The target is Immunity protein 50 from Streptomyces.

Target sequence: MQIKCETWVPSHETRMLDLADIPLVYRDAKESASPTFTWNDLGDEVLIVVVGDDYSTVTLMREDTFYNLAISDSVDMREIQVSGDIAMWPEGQVLPRELGLEVLLRVPDVESLVREYRWEEQ

Starting nanobody, numbered sequentially along the chain: QVQLVESGGGLVQAGDSLRLSCAASGRTFSIFTIAWFRQAPGKEREFVAAIRWKSGKTYYADSVRGRFTISKDNAKNTVNLRMNSLKSEDTAIYYCAAKNILFYGPITEEEAYNYWGQGTQVTVSS

The two are predicted to dock like this:
């Protein structure tokens, strides 16, 4: 099973990694490169993890609907880096960095993730 | 890192059809929602139509629904806007814009879009 790892700064680079390699690559990732990890990119269900230096986000796409993993109800907006750009993101959907890795390592068992965590339609 | 180039604008008569094209350079549209906005003289820029590249799902402003069609061409990495039954009120500069599918914000809001083309003029004479 492979995960697409992209970095966007200074230029767009793509690597396909086996799940076993993900913990090392994820932990070495730097926000300055704007890293994104994607499972099942061409499928009907896609899991996308954005990684910052002290945060992460998790997005699940099912049938063209996007759901963000939420850990609080905070509606305050916070800046994060997504694909080389600054994005405004609800603070309650900005996660601890290590949670993004934990979730990513549970693919392909997306159904357990849906049951265990709270998801907000984007 | 995405450059958008519009083409196909021009002067046409009311009732005519026109086809605008938006091409990306630098990378593919696969992670983007691509939209057309337009700005008539003295007016605010307004949403026209959008397409989510991956799914092909489309959205239209009420003022153009039924007359305009947004579509994609995977081979050319372009998004097209076919404008039928043009009216004088369609006269505007038409802008192509791209929004990362992961960016928070509605597809009808220009503030949600990160990349913009320079625009192409469409003039509809009566």
């Amino acid at each position: 099973m492979q995960i697409k790892c992209e970095t966007w700064v200074p230029s767009h680079e793509t690597r396909m990694l086996d799940l076993a390699d993900i913990p090392l690559v994820y932990r070495d990732a730097k926000e300055s490169a704007s890293p994104t990890f994607t499972w099942n990119d061409l499928g009907d269900e896609v899991l996308i993890v954005v990684v910052g230096d002290d945060y992460s986000t998790v997005t699940l796409m099912r049938e063209d609907t996007f759901y963000n993993l939420a850990i609080s109800d905070s509606v305050d907006m916070r800046e994060i880096q997504v694909s080389g750009d600054i994005a405004m993101w609800p603070e309650g959907q900005v996660l601890p960095r290590e949670l993004g890795l934990e979730v990513l390592l549970r693919v392909p068992d997306v159904e357990s993730l849906v049951r265990e965590y709270r998801w907000e339609e984007q | 890192q995405v450059q958008l180039v519009e083409s196909g604008g021009g002067l046409v008569q009311a009732g005519d059809s026109l086809r605008l094209s938006c091409a990306a350079s630098g990378r593919t549209f696969s992670i983007f929602t691509i939209a057309w906005f337009r700005q008539a003289p003295g007016k605010e820029r307004e949403f026209v139509a959008a397409i989510r590249w991956k799914s092909g799902k489309t959205y239209y402003a009420d003022s153009v629904r039924g007359r305009f069609t947004i579509s994609k061409d995977n081979a050319k990495n372009t998004v097209n806007l076919r404008m039928n039954s043009l009216k004088s009120e369609d006269t505007a500069i038409y802008y192509c814009a791209a929004k990362n599918i992961l960016f928070y914000g509605p597809i009808t809001e220009e503030e949600a879009y990160n990349y913009w083309g320079q625009g192409t003029q469409v003039t509809v004479s009566s």

All structures and effects described here are model predictions, untested by experiment.

The first design makes the replacement S30->L in the binder's CDR1, where serine has no steady target contact. Predicted binding is essentially unchanged, so the starting design stays. L30 packs against the target's W8, while the binder's K54 trades target M61 for L42, with no evident net benefit.

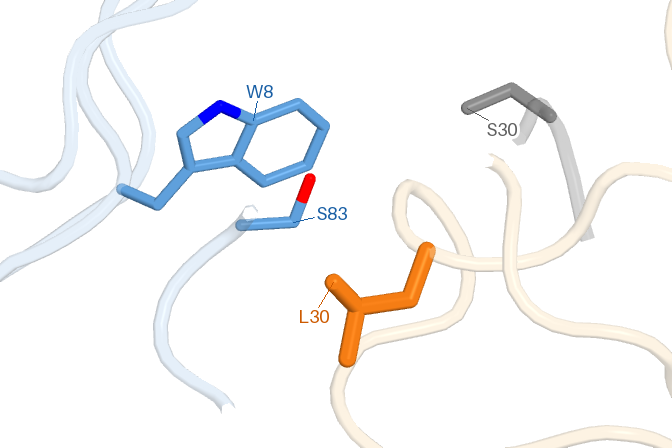
S30->L near target W8 and S83, with the old binder overlaid on the new pose (old side chain gray, new orange, target blue). Dashes in these pictures mark polar contacts in a single prediction; the discussion ignores those that don't recur across predictions.

The next design combines I31->R in CDR1 with I101->P and F103->Y in CDR3. I31 has no steady contact, I101 rests on target F66, and F103 on target V82 and A87. The combination is predicted to boost binding and becomes the best design so far. R31 hydrogen-bonds to the target's D41 backbone. P101 and Y103 keep the old packing and add hydrogen bonds, from the P101 backbone to target Q122 and from Y103 to target D85. Binder K99 also bonds to Q122. These polar links may help, as may proline's rigidity, but no single replacement can be credited.

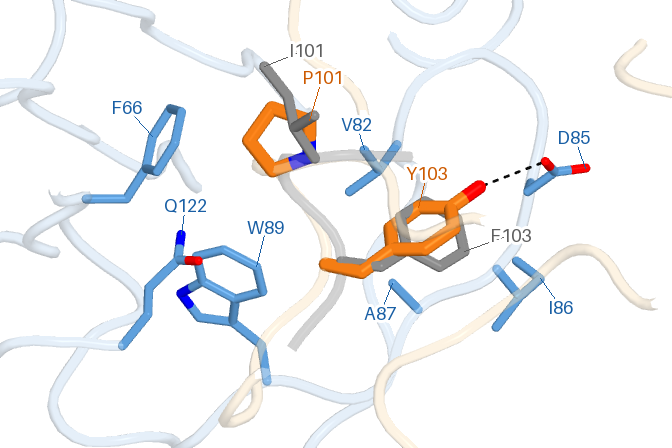
I101->P and F103->Y among target F66, V82, D85, A87 and Q122.

N100->Y enlarges a CDR3 residue that only grazes target V82 and S83. The predicted loss is large, and N100 stays. No reliable pose emerges, so contacts offer no explanation, though the ring may be too bulky here.

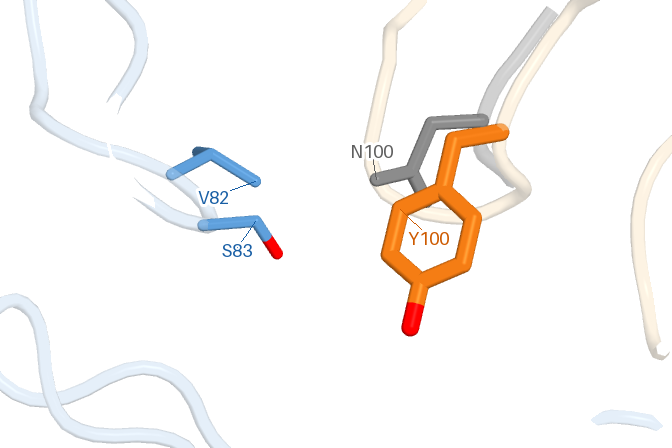
N100->Y beside target V82 and S83.

L102->I, Y103->R and Y115->F come together in CDR3. L102 packs on target I48, V50 and V82, Y103 lies on V82 and A87, and both tyrosines hydrogen-bond to D85. The design is predicted to impair binding and is dropped. I102 loses V50, R103 merely brushes the target, and F115 lacks the hydroxyl that reached D85. Any of these losses could be responsible.

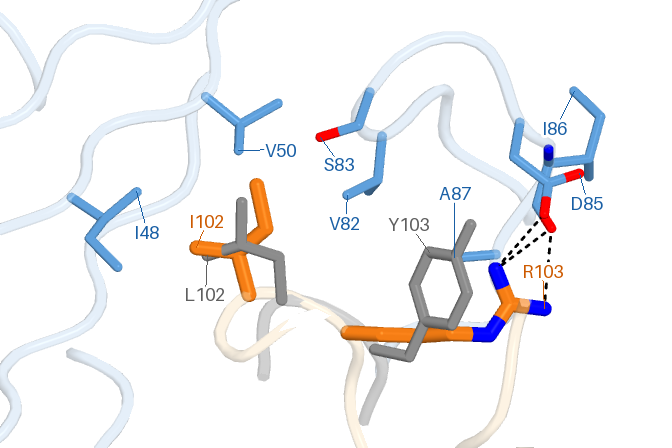
L102->I and Y103->R near target I48, V50, V82, D85 and A87.

Y104->V replaces a CDR3 ring that lies against target W89 and P90. This is predicted to diminish binding, so tyrosine is retained. The variant cannot be placed with confidence; valine is probably too short to cover these two rings.

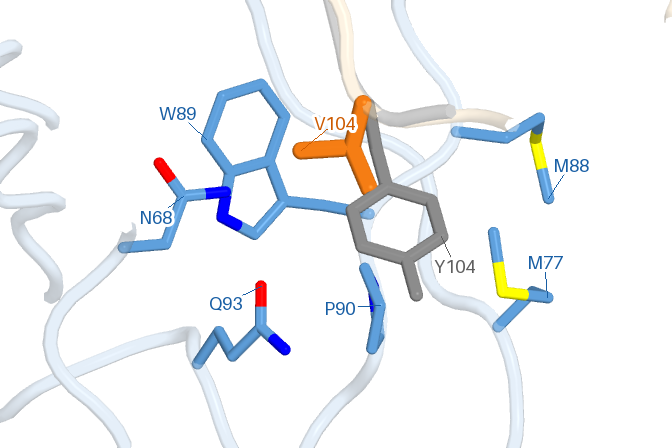
Y104->V by target W89 and P90.

R31->L changes the CDR1 arginine that hydrogen-bonds to the target's D41 backbone. The result is a predicted gain, making this the best design so far. L31 packs on target V46 and F66, and binder K54 now touches target M61. Covering this nonpolar patch seems worth more than the hydrogen bond. Shape or context probably matters too, since the original isoleucine made no steady contact.

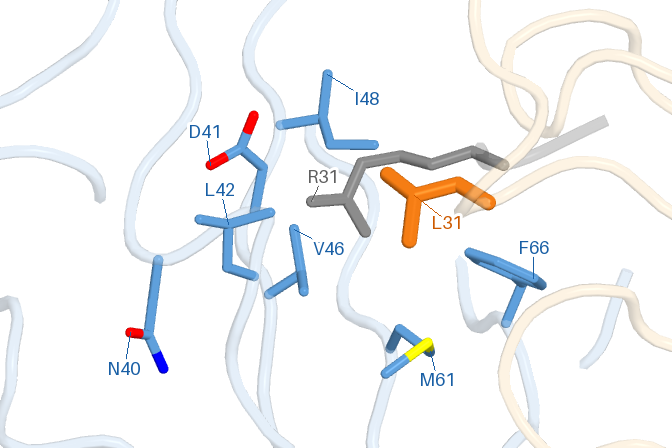
R31->L near target D41, V46, M61 and F66.

L102->F puts a ring in place of the leucine that packs on target I48, V50 and V82 and whose backbone bonds to W89. It is predicted to destabilize the complex severely and is discarded. F102 keeps I48 and V82 and reaches T36, but loses V50 and the backbone bond. New contacts by its neighbors do not compensate. As with isoleucine, V50 drops out, suggesting that this site selects for leucine's shape.

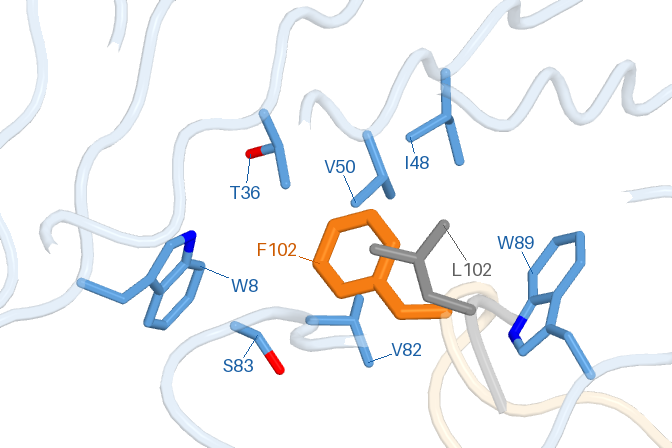
L102->F among target T36, I48, V50, V82 and W89.

Another design joins S30->N, S55->G and Y103->I. At this stage S30 skims target D41, S55 in CDR2 packs on and hydrogen-bonds to D64, and Y103 covers V82 and A87 without a steady bond to D85. The trio is predicted to diminish binding and is set aside. N30 remains peripheral, G55 nearly lets go of D64, I103 keeps only V82, and binder K99 loses its bond to Q122. The thinner interface plausibly explains the loss, though the replacements cannot be separated.

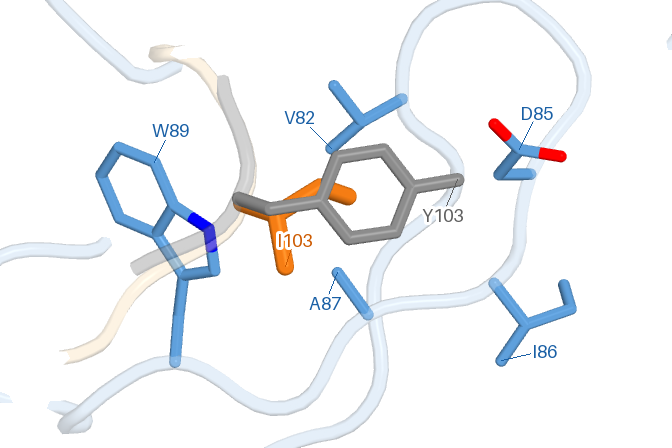
Y103->I near target V82 and A87.

S30->L returns, now with L31, P101 and Y103 present and the serine just brushing target D41. It is predicted to improve binding and joins the best design so far. The contacts do not show why: L30 only grazes D41 and L42, and L31 loses target F66. A replacement that was neutral in one background can evidently matter in another.

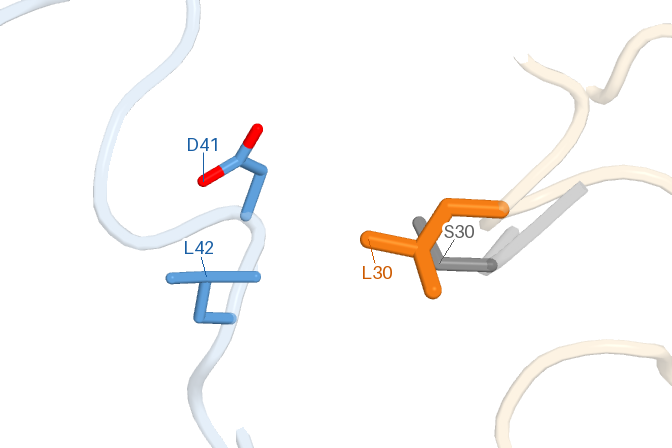
S30->L beside target D41 and L42.

R52->Y alters a CDR2 residue that packs on target D64 and F66, forms a salt bridge with D64 and hydrogen-bonds to its backbone. A predicted loss follows, so arginine remains. Y52 keeps only the packing on D64, although binder Y103 regains its bond to D85. A neutral ring probably cannot stand in for a positive group paired with aspartate.

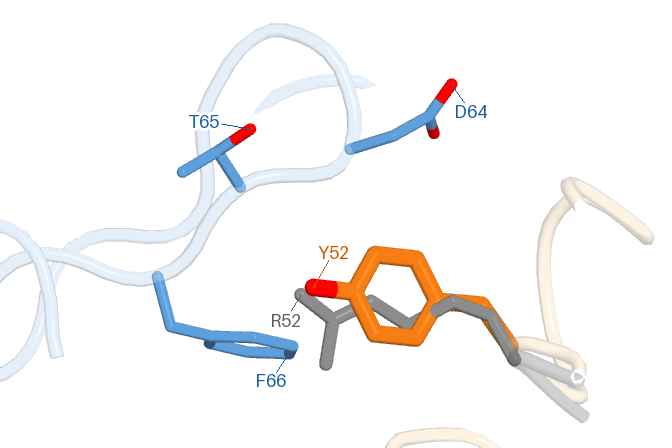
R52->Y near target D64, T65 and F66.

P106->R changes a CDR3 proline in glancing contact with target Q122. Predicted binding holds steady, and the replacement is not adopted. Arginine touches Q122 just as lightly, suggesting a tolerant position at the rim.

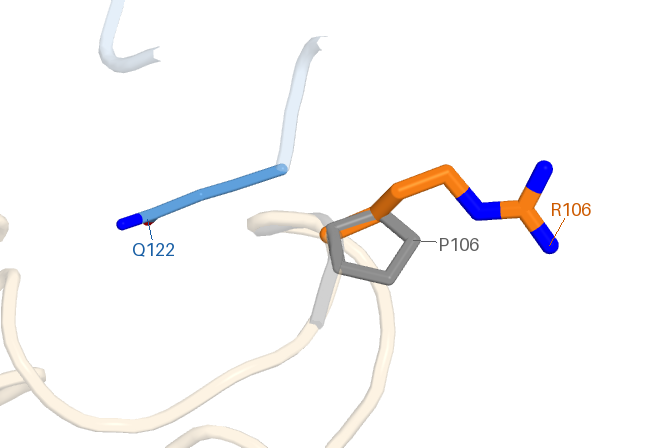
P106->R beside target Q122.

N100->S, P106->R and T108->Y are then combined in CDR3. N100 grazes target V82 and S83, P106 grazes Q122, and T108 has no steady partner. The predicted effect is neutral, and none is kept. S100 and Y108 make no lasting contact, and R106 stays marginal. Binder P101 gains target I48 while Y103 loses V82, shifts that may offset each other. Position 100 appears to accept a small residue far more readily than tyrosine.

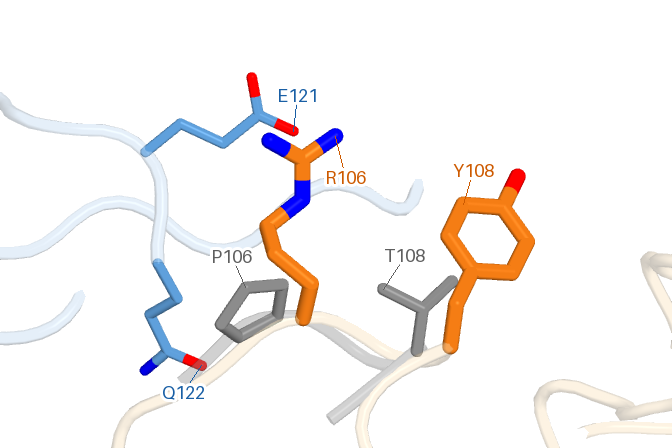
P106->R and T108->Y with target E121 and Q122.

T108->Y is also tried alone, again replacing a threonine with no steady contact. Binding is predicted to stay about the same, so T108 remains. The larger side chain still finds nothing on the target to pack against.

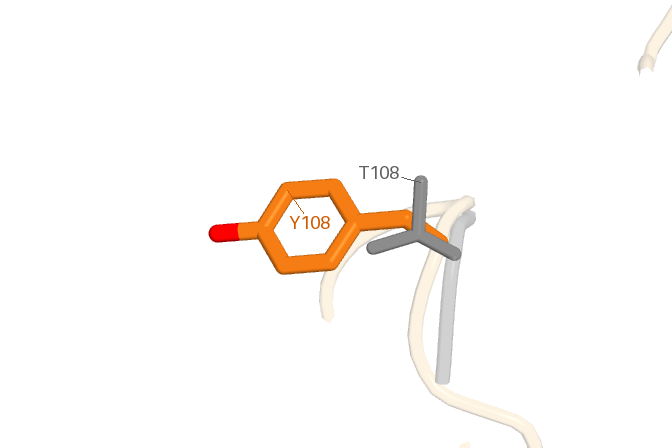
T108->Y, with no target residue close enough to draw.

K54->E in CDR2 accompanies K99->Q and Y104->G in CDR3. K54 hydrogen-bonds to the backbone of target D41 and G43 and packs on L42, K99 bonds to Q122, and Y104 lies on W89 and P90. The design is predicted to impair binding sharply and is abandoned. It has no dependable pose, so the causes are conjectural. Glutamate cannot donate lysine's hydrogen bonds and may be repelled by this acidic loop, while glycine removes a ring that valine already failed to replace.

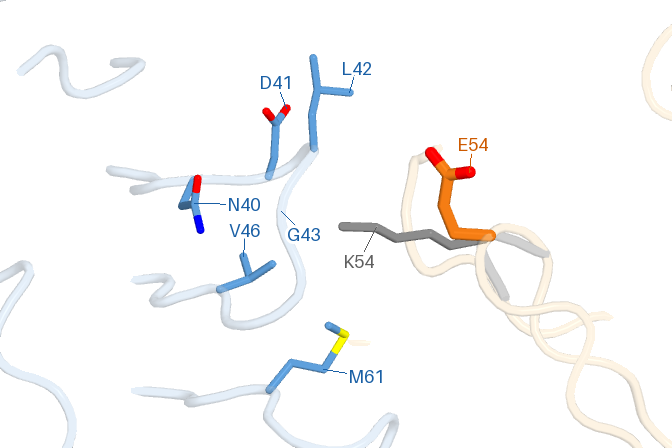
K54->E near target D41, L42 and G43, with the variant overlaid on the earlier design's pose.

T33->A trims a CDR1 residue with no steady target contact. Predicted binding is little affected, and threonine is kept. A33 makes no contact either. Elsewhere, binder S55 gains packing on target D64, while R52 and K99 each lose a hydrogen bond and Y103 loses V82, so individual contacts can come and go without changing the outcome.

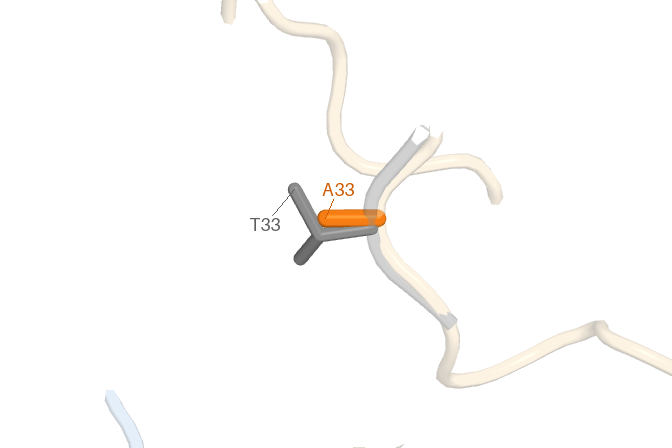
T33->A, with no target residue near enough to show.

T33->A is next joined by P106->R and I107->P in CDR3. Of the old residues, only P106 touches the target, lightly, at Q122. No clear gain or loss is predicted, and the best design so far stands. A33 and P107 have no steady partners and R106 remains marginal, which probably explains the tolerance. Binder Y104 trades target W89 for Q122.

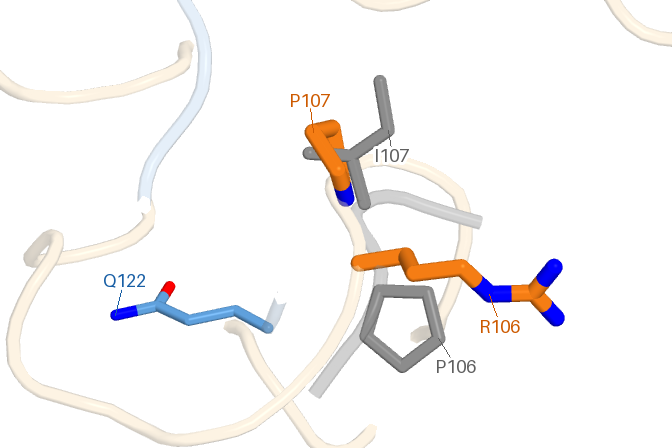
P106->R and I107->P near target Q122.

The best design overall carries S30->L, I31->L, I101->P and F103->Y. It is predicted to bind far better than the starting nanobody, with moderate confidence in the modelled interface.

Final sequence: QVQLVESGGGLVQAGDSLRLSCAASGRTFLLFTIAWFRQAPGKEREFVAAIRWKSGKTYYADSVRGRFTISKDNAKNTVNLRMNSLKSEDTAIYYCAAKNPLYYGPITEEEAYNYWGQGTQVTVSS

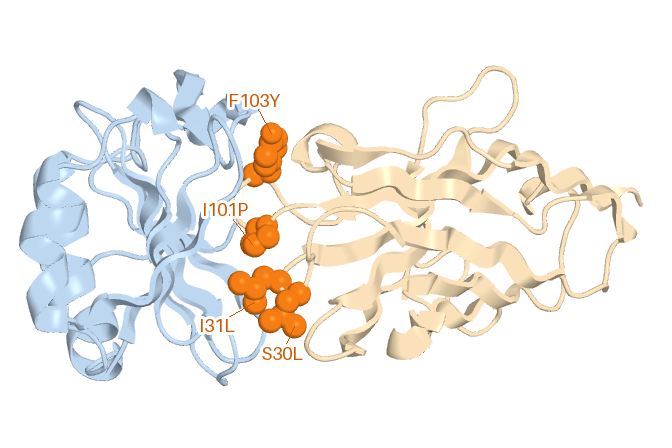
The final complex, with the target pale blue, the binder pale orange and side chains that differ from the start as orange spheres.

For this target, the predictions favor a well-fitted hydrophobic CDR3: leucine at binder position 102 against target I48, V50 and V82, an aromatic ring at 103 over V82 and A87, and tyrosine at 104 on W89 and P90. P101, on target F66, belongs to the favored combination but was never tested alone. In CDR1, they favor leucine at 31 against target V46 and, in this background, leucine at 30.

The acidic target loops appear to want positive or hydrogen-bonding partners, most clearly binder R52 at D64. Tests of S55 at D64, K54 at D41 and G43, and K99 at Q122 came only in combinations. The predictions argue against bulk at binder position 100, phenylalanine at 102, a small residue at 104 and removing the charge at 52. Positions 33, 106, 107 and 108 tolerate the replacements tried but offer no predicted gain.